The target was the ribonuclease VapC from Bacteroidota: MVMLDTSIFIEYLRASNKTRTALYKLADTPLSLSSVTYYELLMGATNDLKKRDVYLLTQLLTILPFNDAVAEKASEIFHTLKQENKLIEFRDIFIAATAITHKTPLKTLNVKHFKRIKELILV

The starting binder was a 117-residue nanobody: QLQLVESGGGLVQAGGSMRLSCAASGSISNYFMGWHRQAPGKQRELVAAIIREVTFYDDSVKGRFTISRDNTKNTVYLQMNSLKVEDTAVYYCARPVNPVKPGYYYWGQGTQVTVSS

Folding the sequences together gives this model.
Amino acid sequence: MVMLDTSIFIEYLRASNKTRTALYKLADTPLSLSSVTYYELLMGATNDLKKRDVYLLTQLLTILPFNDAVAEKASEIFHTLKQENKLIEFRDIFIAATAITHKTPLKTLNVKHFKRIKELILV
Amino acid sequence: QLQLVESGGGLVQAGGSMRLSCAASGSISNYFMGWHRQAPGKQRELVAAIIREVTFYDDSVKGRFTISRDNTKNTVYLQMNSLKVEDTAVYYCARPVNPVKPGYYYWGQGTQVTVSS
Repeated sequence: MVMLDTSIFIEYLRASNKTRTALYKLADTPLSLSSVTYYELLMGATNDLKKRDVYLLTQLLTILPFNDAVAEKASEIFHTLKQENKLIEFRDIFIAATAITHKTPLKTLNVKHFKRIKELILV
Repeated sequence: QLQLVESGGGLVQAGGSMRLSCAASGSISNYFMGWHRQAPGKQRELVAAIIREVTFYDDSVKGRFTISRDNTKNTVYLQMNSLKVEDTAVYYCARPVNPVKPGYYYWGQGTQVTVSS
């Protein structure tokens, strides 16, 4: 199973040629997303047509919950990055914490920020 | 393989109403389900869709058509009111095979709707 961040879905939704996207190349792999990513996709869906596209794209994907274990992991990541003066956006911390807690690698187009999180496996 | 069978088409006068049904061989309760239509010489177009309790309509049918489903009967419906001659088409029920690979659907065989003036 591979967890996808928001950047992977946005690349797919905006592409005129879907076959060149990372999501398309992973189409035969078991895929998941965090509930934070699901929220971000729906927040960006400003009309019924865009909302339809989000529902269609995610209907067979596993949505991994943000629970108390994920929150504890997110706090640990925050403190480590703050101590090292390498803090990233809290939404990316939440996504990373979800991937780590649910023991799944993460696929993202934003590798630079996620590389700062040593426990996170990037594919 | 999922099988989809449409019924309820026929001839109707403009301004009339008609209800289409789509019986599925398996559960539809968590799937994106759509009604498409193809008029003579035109491309097949999505006119209505439902996922969970959320519905979507093409602008050409909004306010006139209503999609619904009965999960206990594995059946999707299209209620068509205030029918126009331009609604004349073969109507197909569809479900995406893989939502990441667009354009791949399980299709029914279709039901003809003819609206006379």

The site lay mostly on VapC's helices. The nanobody's first two binding loops, CDR1 and CDR2, covered a stretch from target Lys51 to Leu60. CDR3 met target Leu56 and Leu60 and reached a largely hydrophobic patch around Tyr12, Leu23, Tyr24 and Ala27, with Asp28 at its edge. Residues are numbered sequentially along each chain, not by an antibody scheme. All structures and outcomes here were predicted, not measured.

## Variant 1: Tyr105Phe

In the predictions, Tyr105Phe appeared to be roughly neutral for binding. Neither ring made a lasting contact with VapC from this CDR3 position, so the lost hydroxyl probably had little to do at the interface. The starting design remained the running best.

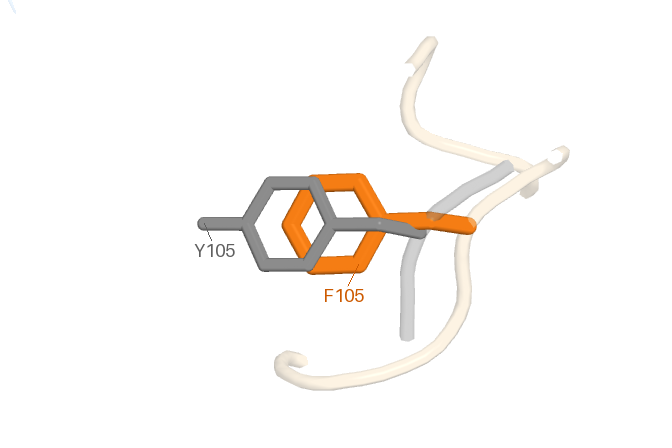
Tyr105Phe, with the old side chain gray and the new one orange; target residues, blue in these close-ups, are too distant to appear here. Each close-up shows one of several predicted models, with close polar atoms joined by dashes; the text counts only contacts that most of the models share.

## Variant 2: Val54Gly

Computed scoring placed Val54Gly far below the running best. In CDR2, valine had rested against target Tyr55, and with glycine no reliable binding pose emerged. Removing the side chain probably cost that packing and loosened the loop.

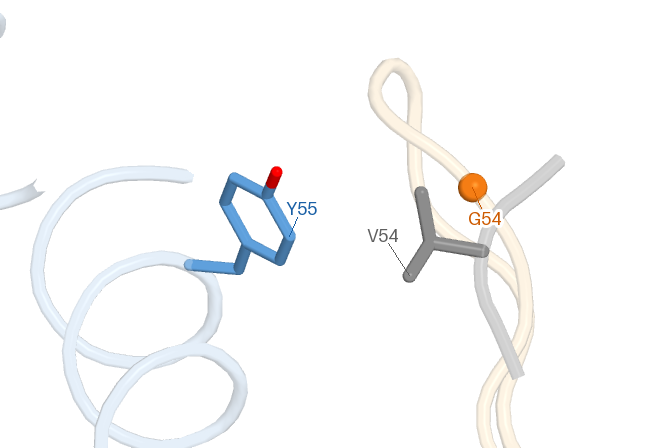
Val54Gly beside target Tyr55.

## Variant 3: Val97Ile

Against VapC, Val97Ile was predicted to perform far better than the running best. Both side chains merely grazed target Leu60, so direct contact did not explain the gain. Farther along CDR3, binder Pro102 now packed against target Tyr24, suggesting that the extra carbon helped position the loop. The change was carried forward into a new running best.

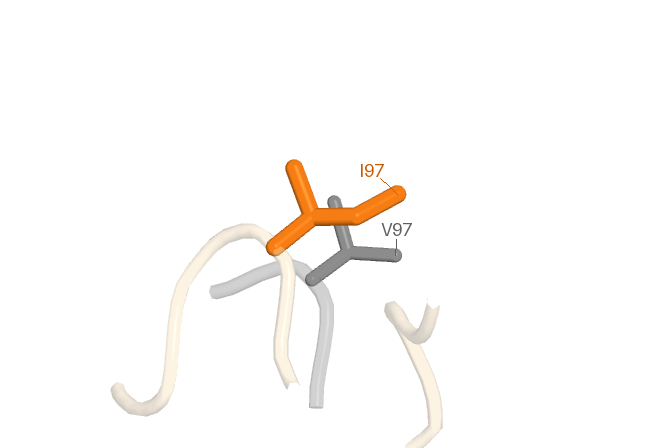
Val97Ile, with no target residue near enough to show.

## Variant 4: Val100Phe

Modelling suggested that Val100Phe greatly hindered recognition of VapC. This CDR3 residue kept its backbone hydrogen bond to target Tyr12 and its packing with Leu23 and Ala27, but traded Tyr24 for Leu31, Leu57 and Leu61. Meanwhile, binder Asn98 lost its hydrogen bond to target Ala27, and binder Pro99 left target Leu57 and Leu60. The ring may have made room for itself at its neighbours' expense.

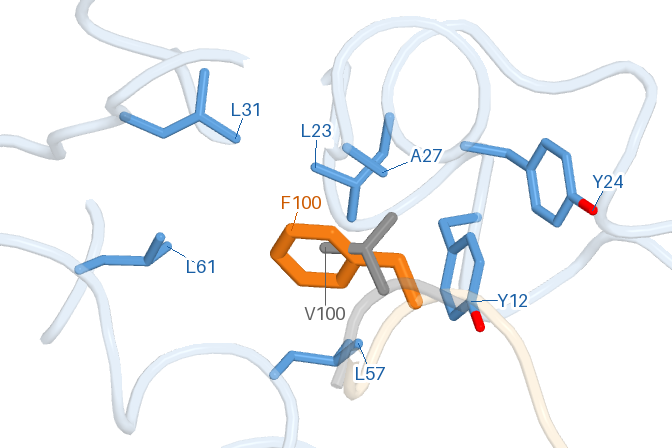
Val100Phe among target Tyr12, Leu23, Tyr24, Ala27, Leu31, Leu57 and Leu61.

## Variant 5: Val100Glu

Val100Glu appeared to compromise predicted binding severely. Valine had nestled among target Leu23, Tyr24 and Ala27, whereas the glutamate variant could not be placed with confidence. A likely reason is the cost of stripping water from a charge to bury it in a greasy patch.

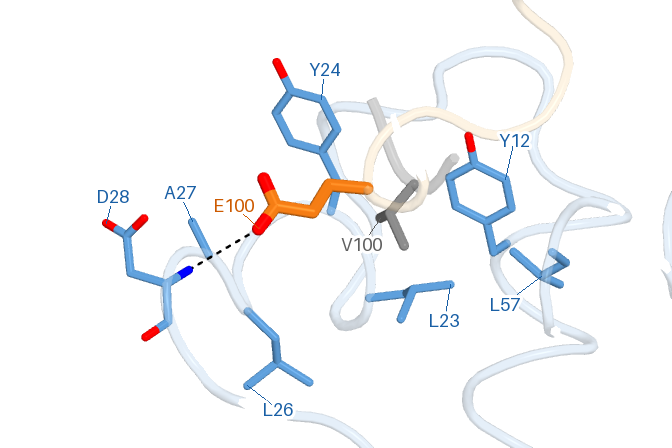
Val100Glu with nearby target residues, including Tyr12, Leu23, Tyr24, Ala27 and Asp28.

## Variant 6: Pro99His

The calculations ranked Pro99His far beneath the running best. This CDR3 proline had lain against target Leu56, Leu57 and Leu60, and histidine gave no dependable pose. Proline offers both a compact nonpolar surface and a constrained backbone, and losing either could have mattered.

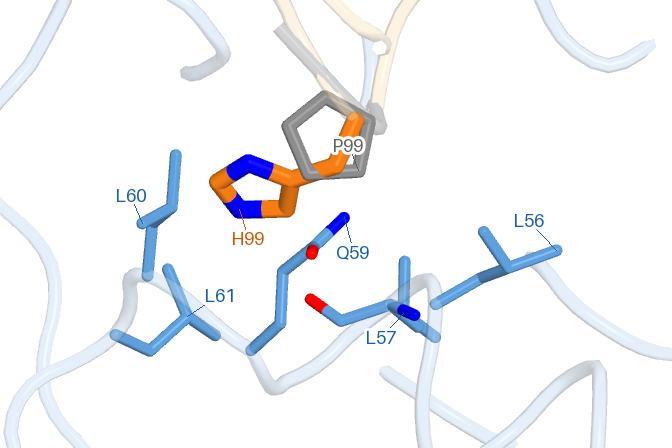
Pro99His near target Leu56, Leu57, Gln59, Leu60 and Leu61.

## Variant 7: Phe32Trp

The Phe32Trp variant fared much worse than the running best in the modelling. In CDR1, phenylalanine had packed against target Arg52 and Leu56 while its backbone hydrogen-bonded to Gln59. Tryptophan left the complex uncertain, perhaps because its double ring was too large for that space.

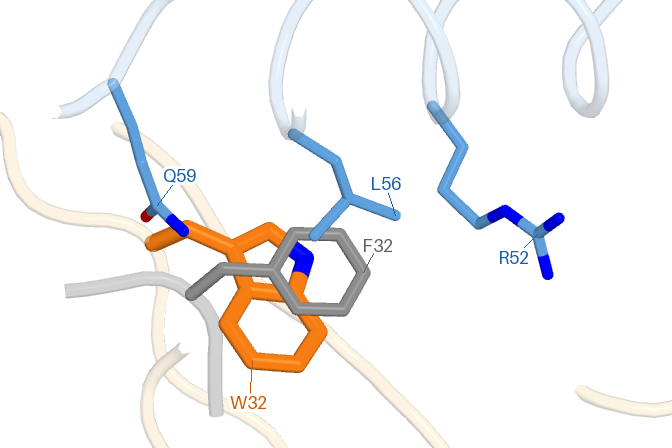
Phe32Trp beside target Arg52, Leu56 and Gln59.

## Variant 8: Asn98Val

The model indicated that Asn98Val hindered recognition. The CDR3 asparagine had hydrogen-bonded to the backbone of target Ala27, which valine, lacking a polar side chain, only brushed. Binder Lys101 also lost its salt bridge to target Asp28, and binder Pro102 came off target Tyr24. A new salt bridge from binder Lys62 to target Asp48 apparently could not compensate.

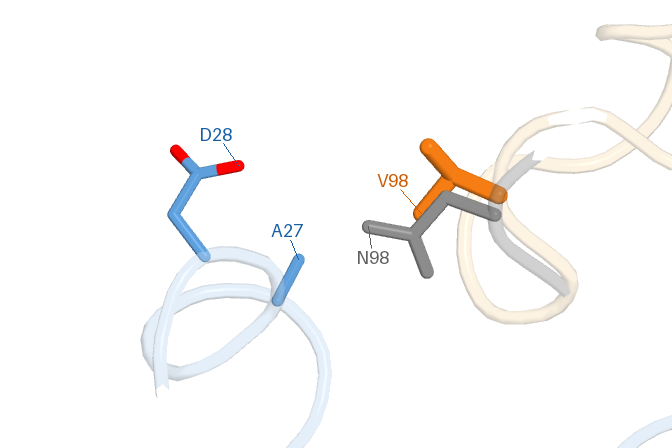
Asn98Val next to target Ala27 and Asp28.

## Variant 9: Pro99Phe

As modelled, Pro99Phe appeared to weaken binding sharply. Proline's seat on target Leu56, Leu57 and Leu60 gave way to an unresolved pose. Since a hydrophobic ring fared badly just as histidine had, proline's size or rigidity probably counted for more than greasiness alone.

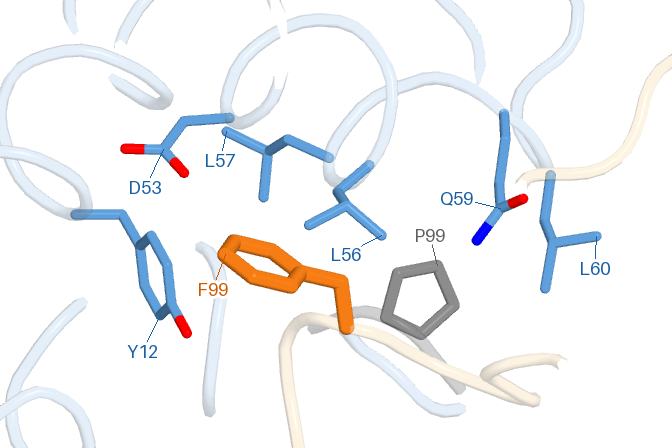
Pro99Phe with surrounding target residues, including Leu56, Leu57 and Leu60.

## Variant 10: Phe32Leu

Scoring of the predicted complex put Phe32Leu far below the running best. Leucine kept the contact with target Leu56 and the backbone bond to Gln59, but no longer reached target Arg52. CDR2 contacts shifted too: binder Phe56 left target Lys51 and Tyr55, while binder Glu53 gained a salt bridge to that lysine. Leucine seemed a poor substitute for the ring's broad, flat face.

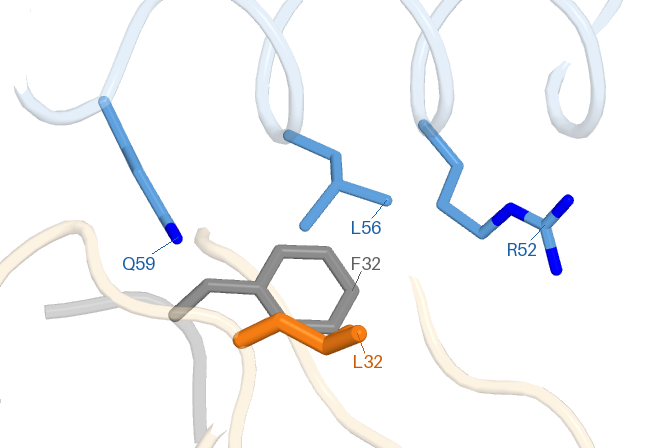
Phe32Leu alongside target Arg52, Leu56 and Gln59.

## Variant 11: Phe56Glu

Phe56Glu was predicted to perform worse than the running best. The CDR2 ring had spread across target Asp48, Lys51, Arg52 and Tyr55, and glutamate replaced that packing with a salt bridge to the arginine. Binder Ile51 gained contacts, but binder Pro96 and Pro99 lost target Leu56 and Leu57, respectively. The charge pair was apparently worth less than the packing it displaced.

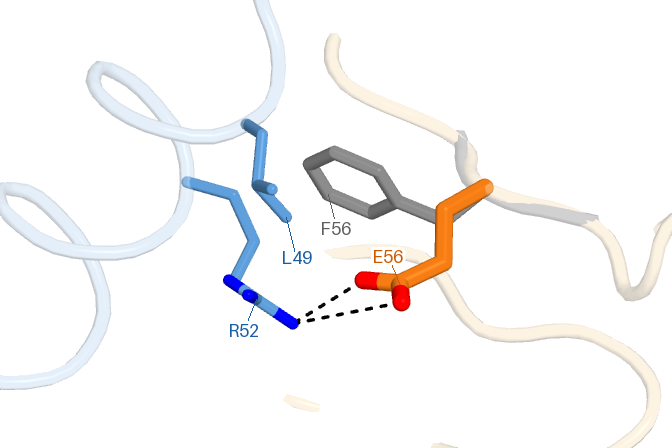
Phe56Glu near target Leu49 and Arg52, with the old binder overlaid on the new pose.

## Variant 12: Tyr105Leu

The modelling pointed to poorer recognition with Tyr105Leu. In the running best, tyrosine just skimmed target Leu56. Leucine held no persistent contact, and binder Pro102 lost its packing against target Lys18 and Tyr24. Given that phenylalanine had been tolerated earlier, an aromatic ring here may help support CDR3.

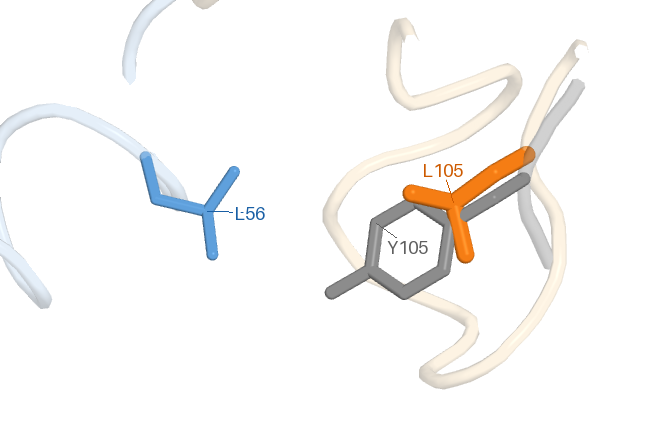
Tyr105Leu near target Leu56.

## Variant 13: Ile97Phe

According to the predictions, Ile97Phe badly compromised binding. Like isoleucine, phenylalanine hardly met target Leu60. The losses came along CDR3, where binder Asn98, Pro99 and Pro102 let go of target Ala27, Leu57 and Tyr24, respectively. The bulky ring may have distorted the loop.

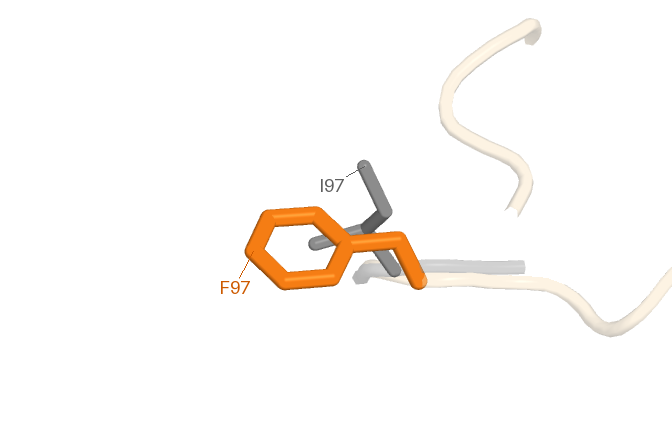
Ile97Phe, with no target residue within drawing range.

## Variant 14: Pro102Arg

In the computed ranking, Pro102Arg fell far below the running best. This CDR3 proline had leaned on target Lys18 and Tyr24, whereas arginine found no stable partner. Binder Asn98 also lost its bond to target Ala27, and binder Pro99 lost target Leu60. A freer backbone, or a positive charge near the target lysine, could have been responsible.

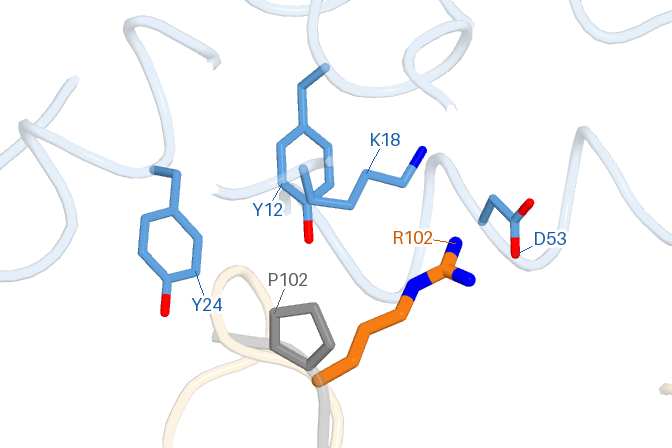
Pro102Arg with target Tyr12, Lys18, Tyr24 and Asp53.

## Variant 15: Ile97Met

Against VapC, the modelled Ile97Met variant did much worse than the running best. Contact with target Leu60 stayed marginal, while binder Pro102 lost target Lys18 and Tyr24. Taken with valine and phenylalanine, flexible methionine suggested that the loop depended on both isoleucine's size and its branching close to the backbone.

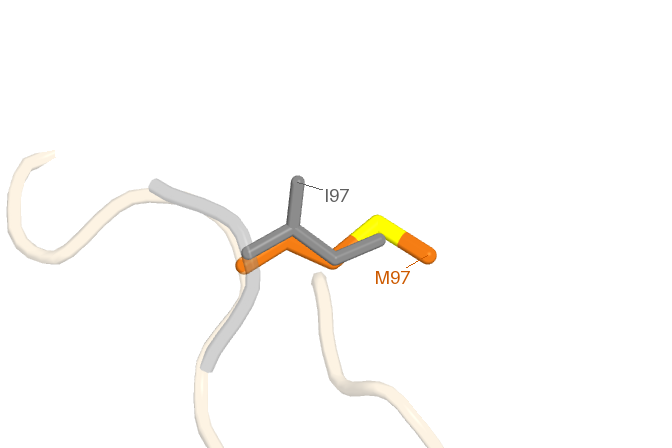
Ile97Met, with no target residue close enough to appear.

## Variant 16: Phe32Gly

The model suggested that Phe32Gly strongly impaired recognition. The backbone hydrogen bond to target Gln59 survived, but this position's packing against target Arg52 and Leu56 vanished with the ring. Binder Ile51 picked up that leucine as binder Pro96 lost it. The backbone bond alone did not seem to be enough.

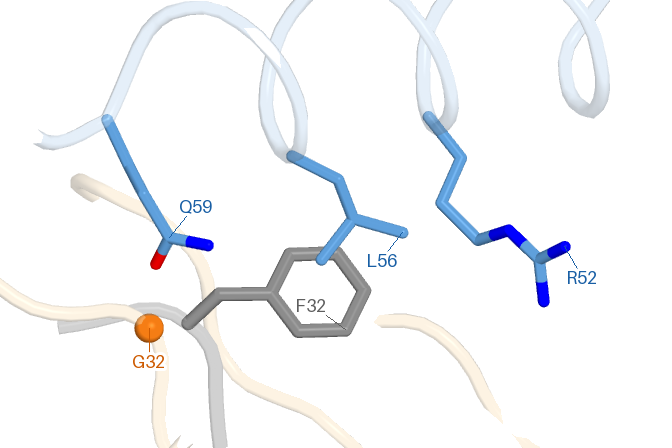
Phe32Gly facing target Arg52, Leu56 and Gln59.

## Variant 17: Val100Leu

Val100Leu appeared to deal a heavy blow to predicted binding. Leucine retained the backbone bond to target Tyr12 and the packing with Leu23 and Ala27, but exchanged Tyr24 for Leu57. Across the interface, binder Phe56 moved from target Lys51 and Tyr55 to Leu49. Even an extra carbon, with the branch moved outward, may have been too much for this patch.

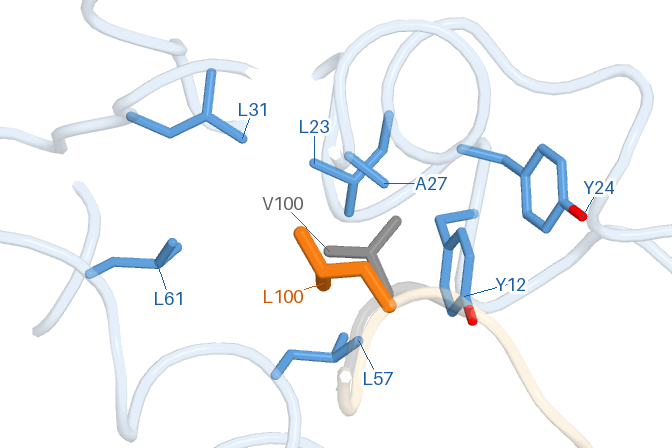
Val100Leu amid target residues including Tyr12, Leu23, Tyr24, Ala27 and Leu57.

## Variant 18: Val54Trp

Computed scoring placed Val54Trp above the running best. Where valine had reached target Tyr55, tryptophan also covered target Asp48, Lys51 and Arg52. Binder Phe56 gave up target Lys51 and Tyr55 and gained Leu49, while binder Leu46 lost target Arg52. The broad indole ring probably suited the tyrosine and the long carbon stems of lysine and arginine. This change joined Val97Ile in the running best.

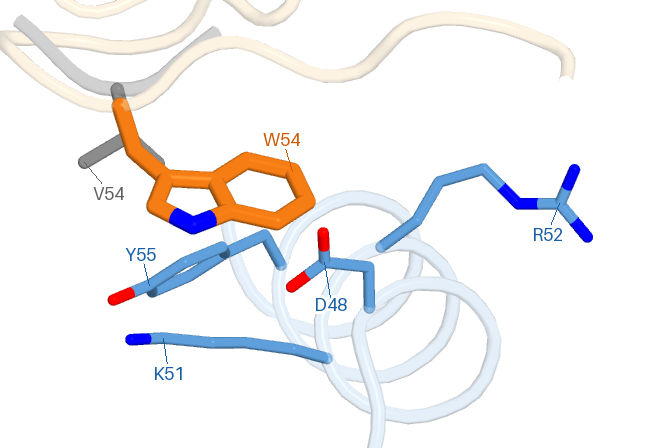
Val54Trp against target Asp48, Lys51, Arg52 and Tyr55.

## Variant 19: Phe32Asn

The Phe32Asn variant was predicted to do far worse than the running best. Phenylalanine had packed against target Arg52, Leu56 and Gln59, with a backbone bond to that glutamine, and asparagine yielded no convincing pose. A small polar amide presumably could not replace the ring's nonpolar surface.

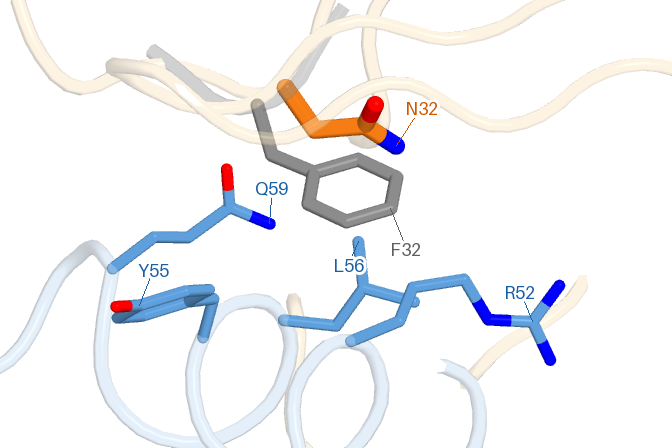
Phe32Asn with target Arg52, Tyr55, Leu56 and Gln59.

## The final design

The best design overall was Val97Ile + Val54Trp, which ranked far above the start and had a confidently predicted interface.

Its sequence was: QLQLVESGGGLVQAGGSMRLSCAASGSISNYFMGWHRQAPGKQRELVAAIIREWTFYDDSVKGRFTISRDNTKNTVYLQMNSLKVEDTAVYYCARPINPVKPGYYYWGQGTQVTVSS

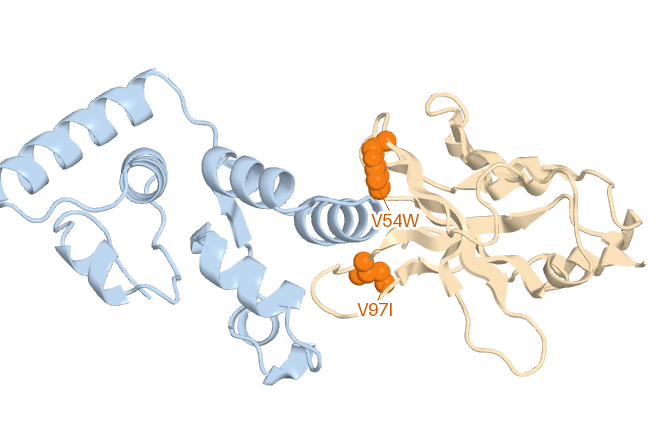
The final complex, with VapC pale blue, the nanobody pale orange, and binder Trp54 and Ile97 side chains as orange spheres.

## What VapC wants from a binder

The predictions favored a compact, precisely shaped CDR3. Binder Pro99 covered target Leu56, Leu57 and Leu60, while binder Val100 fitted among target Leu23, Tyr24 and Ala27 and bonded through its backbone to Tyr12. At the rim, binder Asn98 supplied a hydrogen bond to the target backbone, and binder Lys101, which was never varied, paired with target Asp28. Isoleucine at binder position 97, proline at 102 and an aromatic ring at 105 were also preferred, probably in part for holding the loop in shape.

Along the target stretch from Asp48 to Gln59, the predictions favored aromatic packing, even over charged residues. Binder position 32 preferred phenylalanine to every larger, smaller or polar replacement tried, position 54 did best with tryptophan, and position 56 did better with phenylalanine than with a salt-bridging glutamate.

They argued against extra bulk at binder positions 99 and 100, negative charge at 56 or 100, arginine at 102, and glycine at 32 or 54. Added size was favored only in particular places: a small step at 97 within CDR3, and a broad ring at 54 against the target helix.